User: What surface does this nanobody cover on its target, a bacterial tetratricopeptide repeat protein?

Target sequence: MPSSDLTARMYFDQGQTAFTRGDYSGAEEYFKKAVEKDPQYHEAHRFLAESFEKQGFAHRARNAWERLHRITRDTAEQAEIKKRIDAL

Starting nanobody: QVQLVESGGGLVQAGGSLRLSCAASGAISSLLAITWFRQAPGKEREFVAAVYLSSGSTTYLPSVKGRFTISRDNAKNTVYLQMSSLKPEDTAVYYCGGYSLDLGPNLEIKIYWGQGTQVTVSS

Predicted structure:
Amino acid sequence: MPSSDLTARMYFDQGQTAFTRGDYSGAEEYFKKAVEKDPQYHEAHRFLAESFEKQGFAHRARNAWERLHRITRDTAEQAEIKKRIDAL
Amino acid sequence: QVQLVESGGGLVQAGGSLRLSCAASGAISSLLAITWFRQAPGKEREFVAAVYLSSGSTTYLPSVKGRFTISRDNAKNTVYLQMSSLKPEDTAVYYCGGYSLDLGPNLEIKIYWGQGTQVTVSS
């Protein structure tokens, strides 16, 4: 679900561009900015967690997935996130 | 620096159409989004539409969705706002806004505004 906050969305788009290029450290910085502007930005939280996983930062990835889990209401999505957390 | 120049405003009868243009120049590679805002007399500036330049996604003020369309022509570095089924309530100065990424340590987003173009919808 995209954010209604214009700048959160702009940070997210920049994070995705960096992520696609394999710049996971840069992607992380942008996704952090996106979640700062919109703490309910599900996609930004997900990609932040993915960025940490790609960098091998398992502890930080687990924490980011746990934050996404706390704001997620969909039961199937909660279960998927729980599996990602358990695999770290 | 980014410069934005709006054009295409004017007087139109209710139910009519107008196409606004926003031509961007300067350091345009840093632009993340082009937006339209409007300001009616005695009111605050109001978001109308945006195009996010990396993804191509668009968003609209709910009251204009289905009536207004934002689009871009990358060859001309120009963004358009096609306005249809215009109402007197759409009367305002329309501003083009360019959101630019400052690559400094805070990765701040700055906005550049055009001068505005007047749209007047008569009944």

Model: It covers a helical patch. On the target, Leu6, Thr7, Met10, Tyr11 and Tyr30 offer surfaces for packing, while Arg9, Asp13, Gln14, Thr17 and Lys33 supply polar groups. The binder's CDR1 meets Met10 and Gln14, CDR2 reaches from Leu6 to Thr17, and CDR3 lies over Thr7, Met10, Tyr11, Tyr30 and Lys33. Its framework residues Phe37 and Phe47 rest on the target's Leu6. Numbering runs sequentially along each chain, with no antibody scheme.

All structures and outcomes here come from computation, not from measurement. Each candidate is compared with the template, the best design so far.

User: Is L103Y predicted to strengthen or weaken the complex?

Model: It weakens it greatly in the prediction. The binder's Leu103, in CDR3, only grazes the target's Tyr30, and with tyrosine there no reliable pose emerges. So slight a contact does little to explain the loss.

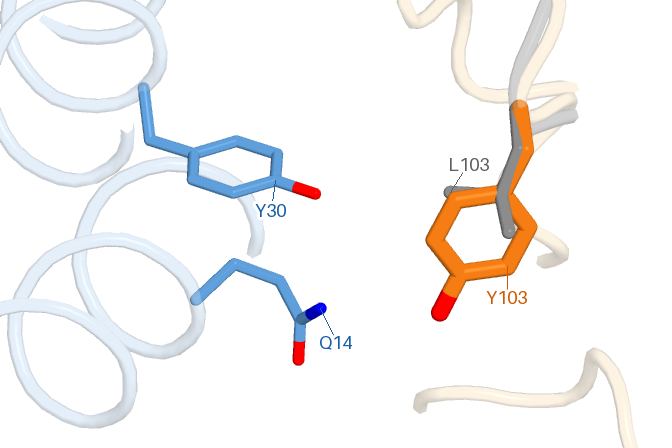
L103Y beside the target's Gln14 and Tyr30, with the old side chain gray, the new one orange and target residues blue. Here and below, any dashes link polar atoms that lie close in one sampled model; the description keeps to bonds found in a majority of the models.

User: Let me know whether L107Y tends to improve or spoil binding.

Model: It is predicted to spoil it badly. The binder's Leu107, in CDR3, packs against the target's Tyr30 and hydrogen-bonds through its backbone to Tyr11. The candidate has no dependable pose, perhaps because the larger ring cannot fit without displacing that backbone.

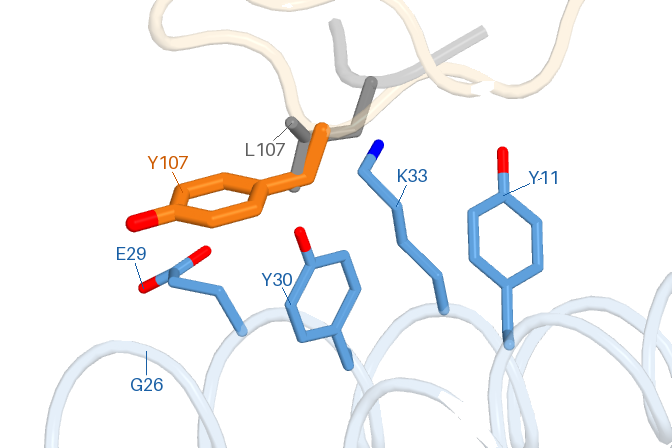
L107Y with the target's Tyr11, Glu29, Tyr30 and Lys33.

User: Tell me plainly whether Y52H+I109F helps or harms.

Model: It harms predicted binding severely. The binder's Tyr52, in CDR2, lies against the target's Leu6, Arg9 and Met10, and its Ile109, in CDR3, against Thr7, Met10 and Tyr11. Both sides of Met10 change together and the pose becomes uncertain, so neither replacement can be singled out.

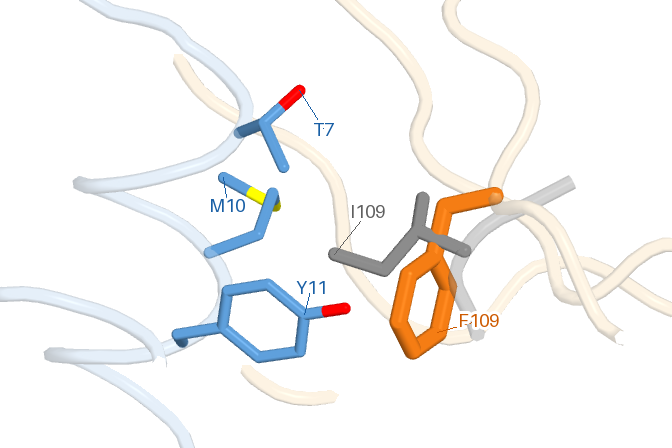
I109F with the target's Thr7, Met10 and Tyr11.

User: Is L101T+L107Y a stronger binder than the template?

Model: No, it is predicted to be far weaker, with no settled pose. Both of these CDR3 leucines normally cover the target's Tyr30. L107Y already does comparable damage alone, so this says little about threonine at 101.

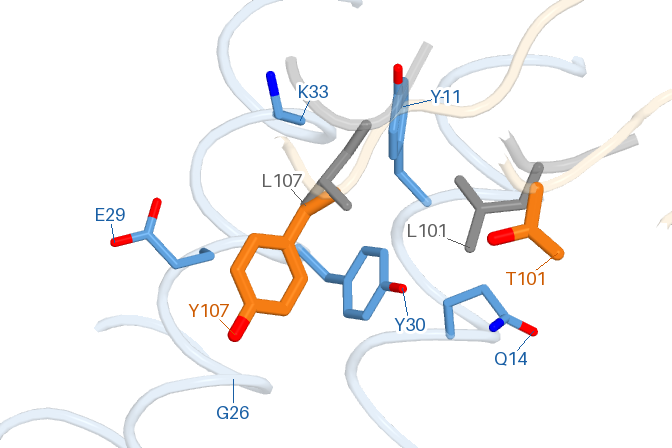
L101T+L107Y amid the target's Tyr11, Gln14, Tyr30 and Lys33.

User: Does D102N strengthen or weaken the complex?

Model: It weakens the modelled complex. Neither aspartate nor asparagine at this CDR3 position keeps a steady contact with the target, so the contacts offer no explanation. The charge might help shape the loop.

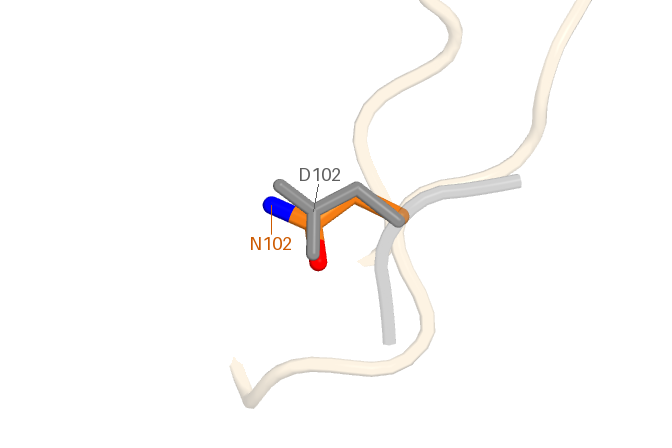
D102N, with no target residue near enough to draw.

User: Does S57D+I109E tend to improve or spoil binding?

Model: It is expected to spoil it badly, and no trustworthy pose remains. The binder's Ser57, in CDR2, hydrogen-bonds to the target's Arg9, which aspartate could in principle pair with. Glutamate at 109, however, puts a charge where isoleucine packs against the target's Met10 and Tyr11. That is the likelier cost, though the two are not separated.

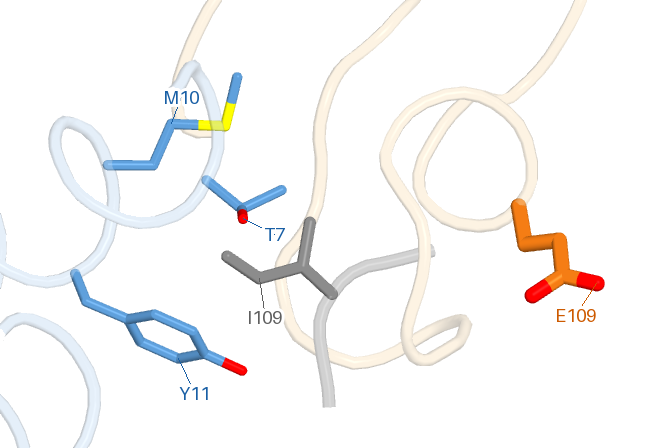
I109E laid onto the earlier design's pose, with the target's Thr7, Met10 and Tyr11.

User: Plainly, does Y52L help or harm?

Model: It helps predicted binding, and this candidate becomes the template. Leucine keeps the contacts with the target's Leu6 and Arg9 but gives up Met10. The binder's Ala50 now touches Leu6 and its Thr59 hydrogen-bonds to Arg9, while its Phe37 and Phe47 leave Leu6 and its Ile109 leaves Thr7. The smaller side chain may let CDR2 settle closer to the helix.

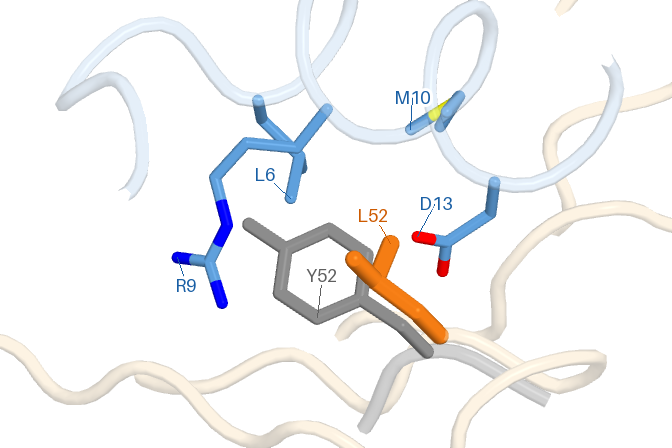
Y52L with the target's Leu6, Arg9, Met10 and Asp13.

User: Is L52F+L101P stronger than this template?

Model: No, far weaker by prediction, and its placement is unreliable. Phenylalanine returns a ring to the spot beside the target's Leu6 and Arg9, while proline replaces a leucine on the target's Tyr30 and constrains the CDR3 backbone. Either could be responsible.

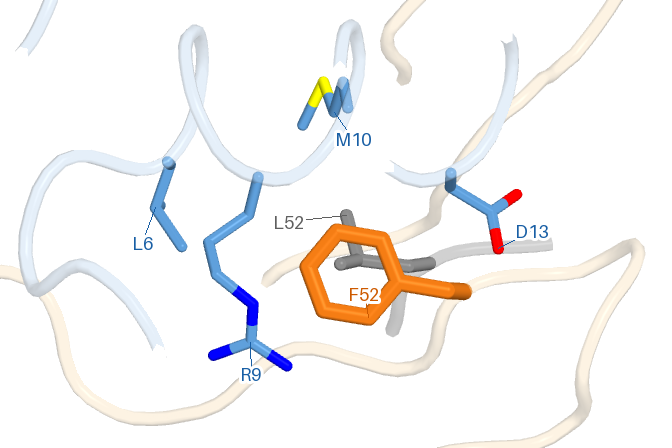
L52F with the target's Leu6, Arg9, Met10 and Asp13.

User: Does T59I strengthen or weaken the complex?

Model: It does neither in the prediction, so the template keeps Thr59. This CDR2 position trades a hydrogen bond to the target's Arg9 for packing against it. The binder's Leu52 and Ser55 backbone gain contacts with Asp13, but its Ala50 and Leu52 lose Leu6 and its Ser57 loses Arg9. The changes appear to cancel.

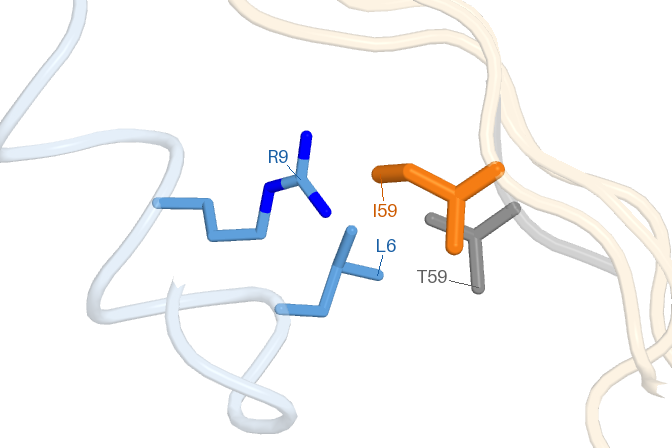
T59I with the target's Leu6 and Arg9.

User: Let me know whether L32F improves or spoils binding.

Model: It spoils predicted binding. The binder's Leu32, in CDR1, nestles against the target's Met10 and Gln14. With phenylalanine the nanobody adopts a different pose, in which the ring meets the target's own Phe47. The original spot may be too tight for it.

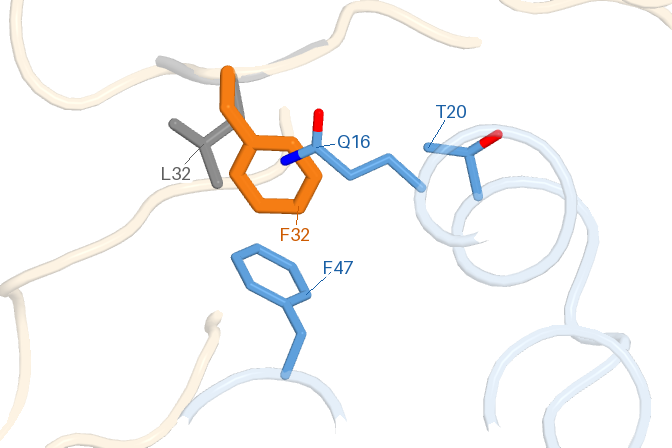
L32F with the old binder laid onto the new pose, near the target's Gln16, Thr20 and Phe47.

User: Tell me whether S55G+I109V helps or harms.

Model: It harms the computed binding greatly. Glycine loses the hydrogen bond from the binder's Ser55, in CDR2, to the target's Asp13, and the binder's Ser54 switches from Thr17 to Asp13. Valine at 109 touches the target's Thr7 and Tyr11 but no longer Met10. Both losses could matter.

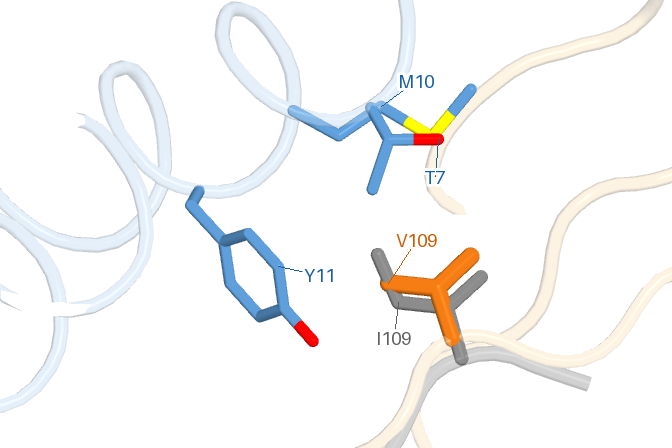
I109V with the target's Thr7, Met10 and Tyr11.

User: Is the S55D candidate stronger than the template?

Model: No, it is predicted to be weaker. A hydroxyl that bonds to the target's Asp13 gives way to a negative charge close to it, which probably repels. The binder's Ser54 again turns from Thr17 to Asp13, evidently without making up the loss.

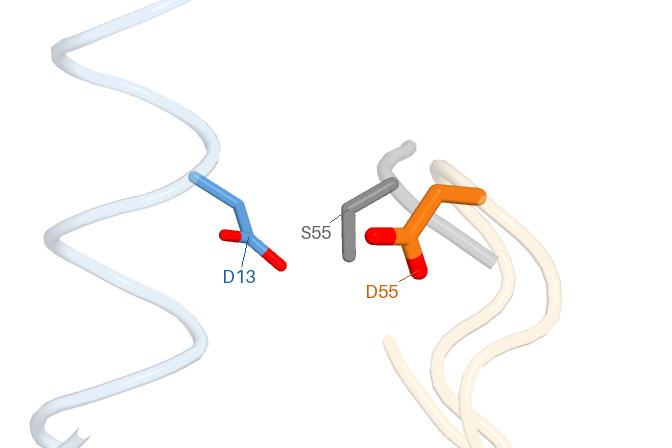
S55D beside the target's Asp13.

User: Does I109T strengthen or weaken the complex?

Model: It weakens the predicted complex sharply, leaving no credible pose. Threonine branches like isoleucine but is shorter and polar. As a lone replacement, it suggests that the target's Met10 and Tyr11 need a substantial nonpolar partner here.

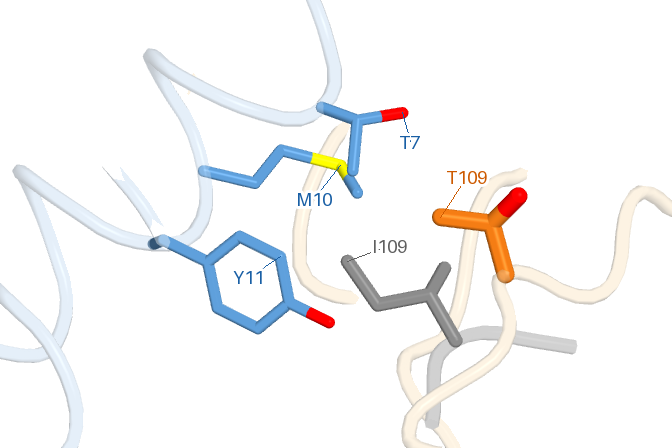
I109T with the target's Thr7, Met10 and Tyr11.

User: Does L101F tend to improve or spoil binding?

Model: It spoils it badly in the model. The ring keeps leucine's contact with the target's Tyr30 and adds Tyr11 and Gln14, while the binder's Leu107 gains Glu29 and its Leu52 loses Leu6. These contacts do not readily explain the drop, but they show that touching more of the target need not mean fitting better.

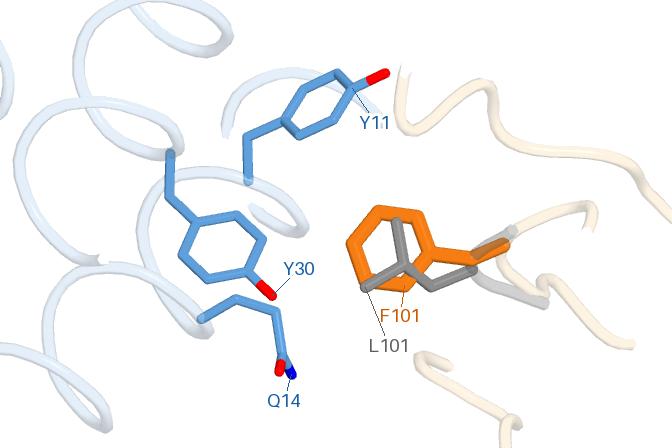
L101F with the target's Tyr11, Gln14 and Tyr30.

User: Plainly, does E108L help or harm?

Model: It harms predicted binding a great deal. Glutamate and leucine at this CDR3 position both merely brush the target's Tyr11, so the cause is not apparent from the contacts.

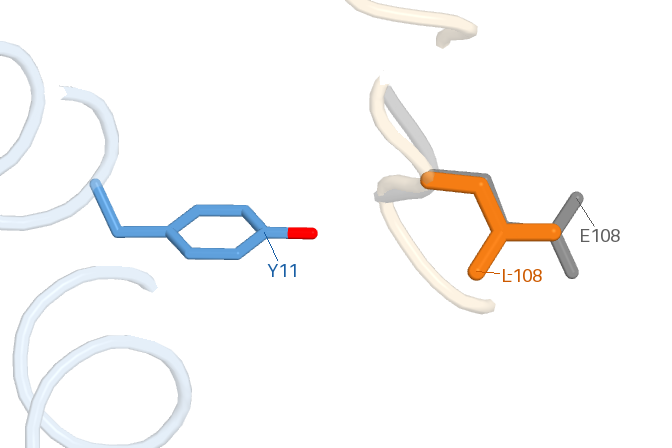
E108L near the target's Tyr11.

User: Is L32I a stronger binder than the template?

Model: Yes, it is predicted to be stronger, and it becomes the template, carrying Y52L along. Isoleucine lies against the target's Met10 and Gln14 just as leucine does, but the neighbours shift. The binder's Leu52 and Ser55 backbone engage Asp13, its Ser54 bonds to Gln14 in place of Thr17, and its Leu52 and Tyr99 release Leu6. A different branch point at the same size may seat the loops better.

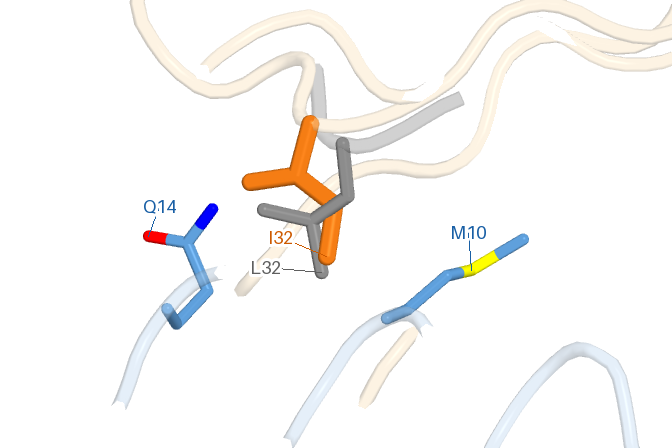
L32I with the target's Met10 and Gln14.

User: Does I109G strengthen or weaken the complex?

Model: It weakens it drastically in the prediction, and no pose is well supported. Glycine removes the whole side chain that lies on the target's Met10 and Tyr11, consistent with a need for nonpolar bulk there.

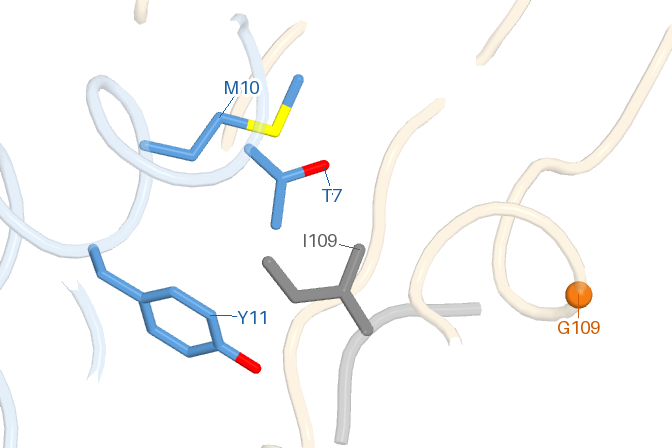
I109G laid onto the earlier design's pose, with the target's Thr7, Met10 and Tyr11.

User: Let me know whether S54G+T59I improves or spoils binding.

Model: It improves predicted binding, and both replacements join the template. Binder position 54 exchanges a hydrogen bond to the target's Gln14 for a backbone bond to Asp13, and Ile59 packs along Arg9. The binder's Ala50, Ser57 and Leu101 lose contacts with Leu6, Arg9 and Gln14, respectively. Glycine may let the loop turn toward Asp13. T59I alone is neutral on an earlier template, but S54G never appears alone, so the credit belongs to the pair.

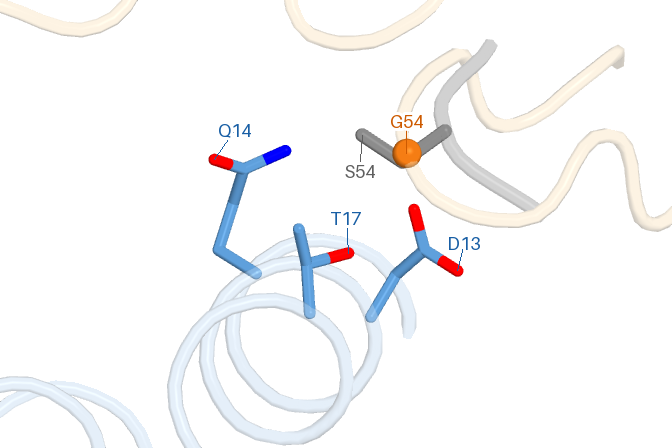
S54G with the target's Asp13, Gln14 and Thr17.

User: Tell me plainly whether Y99F helps or harms.

Model: Neither, really, as predicted, and the template keeps Tyr99. Either ring at this CDR3 position rests on the target's Met10, so the hydroxyl seems to add little.

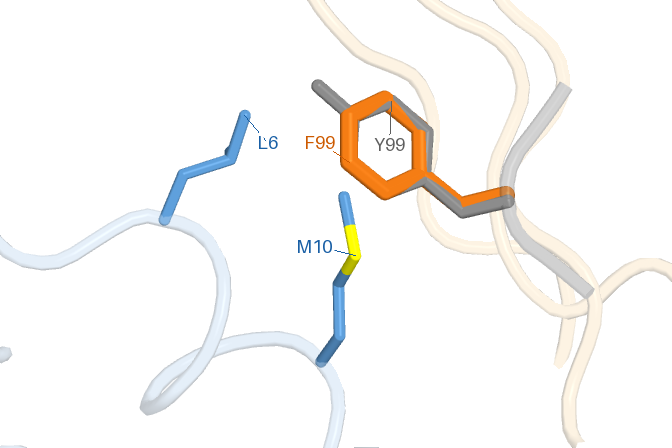
Y99F with the target's Leu6 and Met10.

User: Which design comes out best overall?

Model: The one carrying L32I+Y52L+S54G+T59I. Its predicted binding is far better than that of the starting nanobody, and its interface is modelled with confidence.

Final sequence: QVQLVESGGGLVQAGGSLRLSCAASGAISSLIAITWFRQAPGKEREFVAAVLLGSGSTIYLPSVKGRFTISRDNAKNTVYLQMSSLKPEDTAVYYCGGYSLDLGPNLEIKIYWGQGTQVTVSS

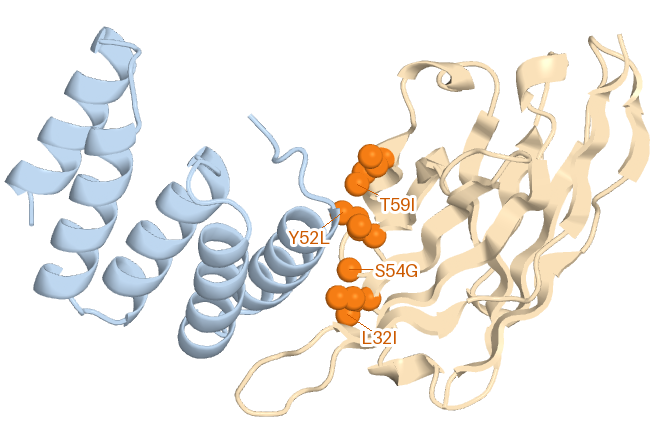
The whole final complex, with the target pale blue, the binder pale orange and the side chains that differ from the start as orange spheres.

User: What does this target want from a binder?

Model: The predictions favor closely fitting nonpolar side chains over its helices. In the final model, the binder's Ile109 covers the target's Tyr11, and its Leu101 and Leu107 cover Tyr30. Leu107 also lies against the target's Glu29 and Lys33, and backbone hydrogen bonds from binder positions 106 and 107 reach Lys33 and Tyr11. The target's Met10 takes the binder's Ala33 and an aromatic ring at 99, while its Leu6 takes the framework's Phe37 and Phe47.

In CDR1 and CDR2, they favor isoleucine at 32 against the target's Gln14 and leucine at 52 against Arg9 and Asp13. Glycine at 54, paired with isoleucine at 59 along Arg9, is also favored. The target's Asp13 suits neutral hydrogen-bond donors, here the backbone of binder positions 54 and 55 and the Ser55 hydroxyl.

They disfavor aromatic rings in place of the binder's aliphatic residues at 32, 101, 103 and 107, a small or polar residue at 109, and a negative charge at 55. They also favor keeping the binder's Asp102 and Glu108, a reminder that a loop residue can matter even when it has little or no contact with the target.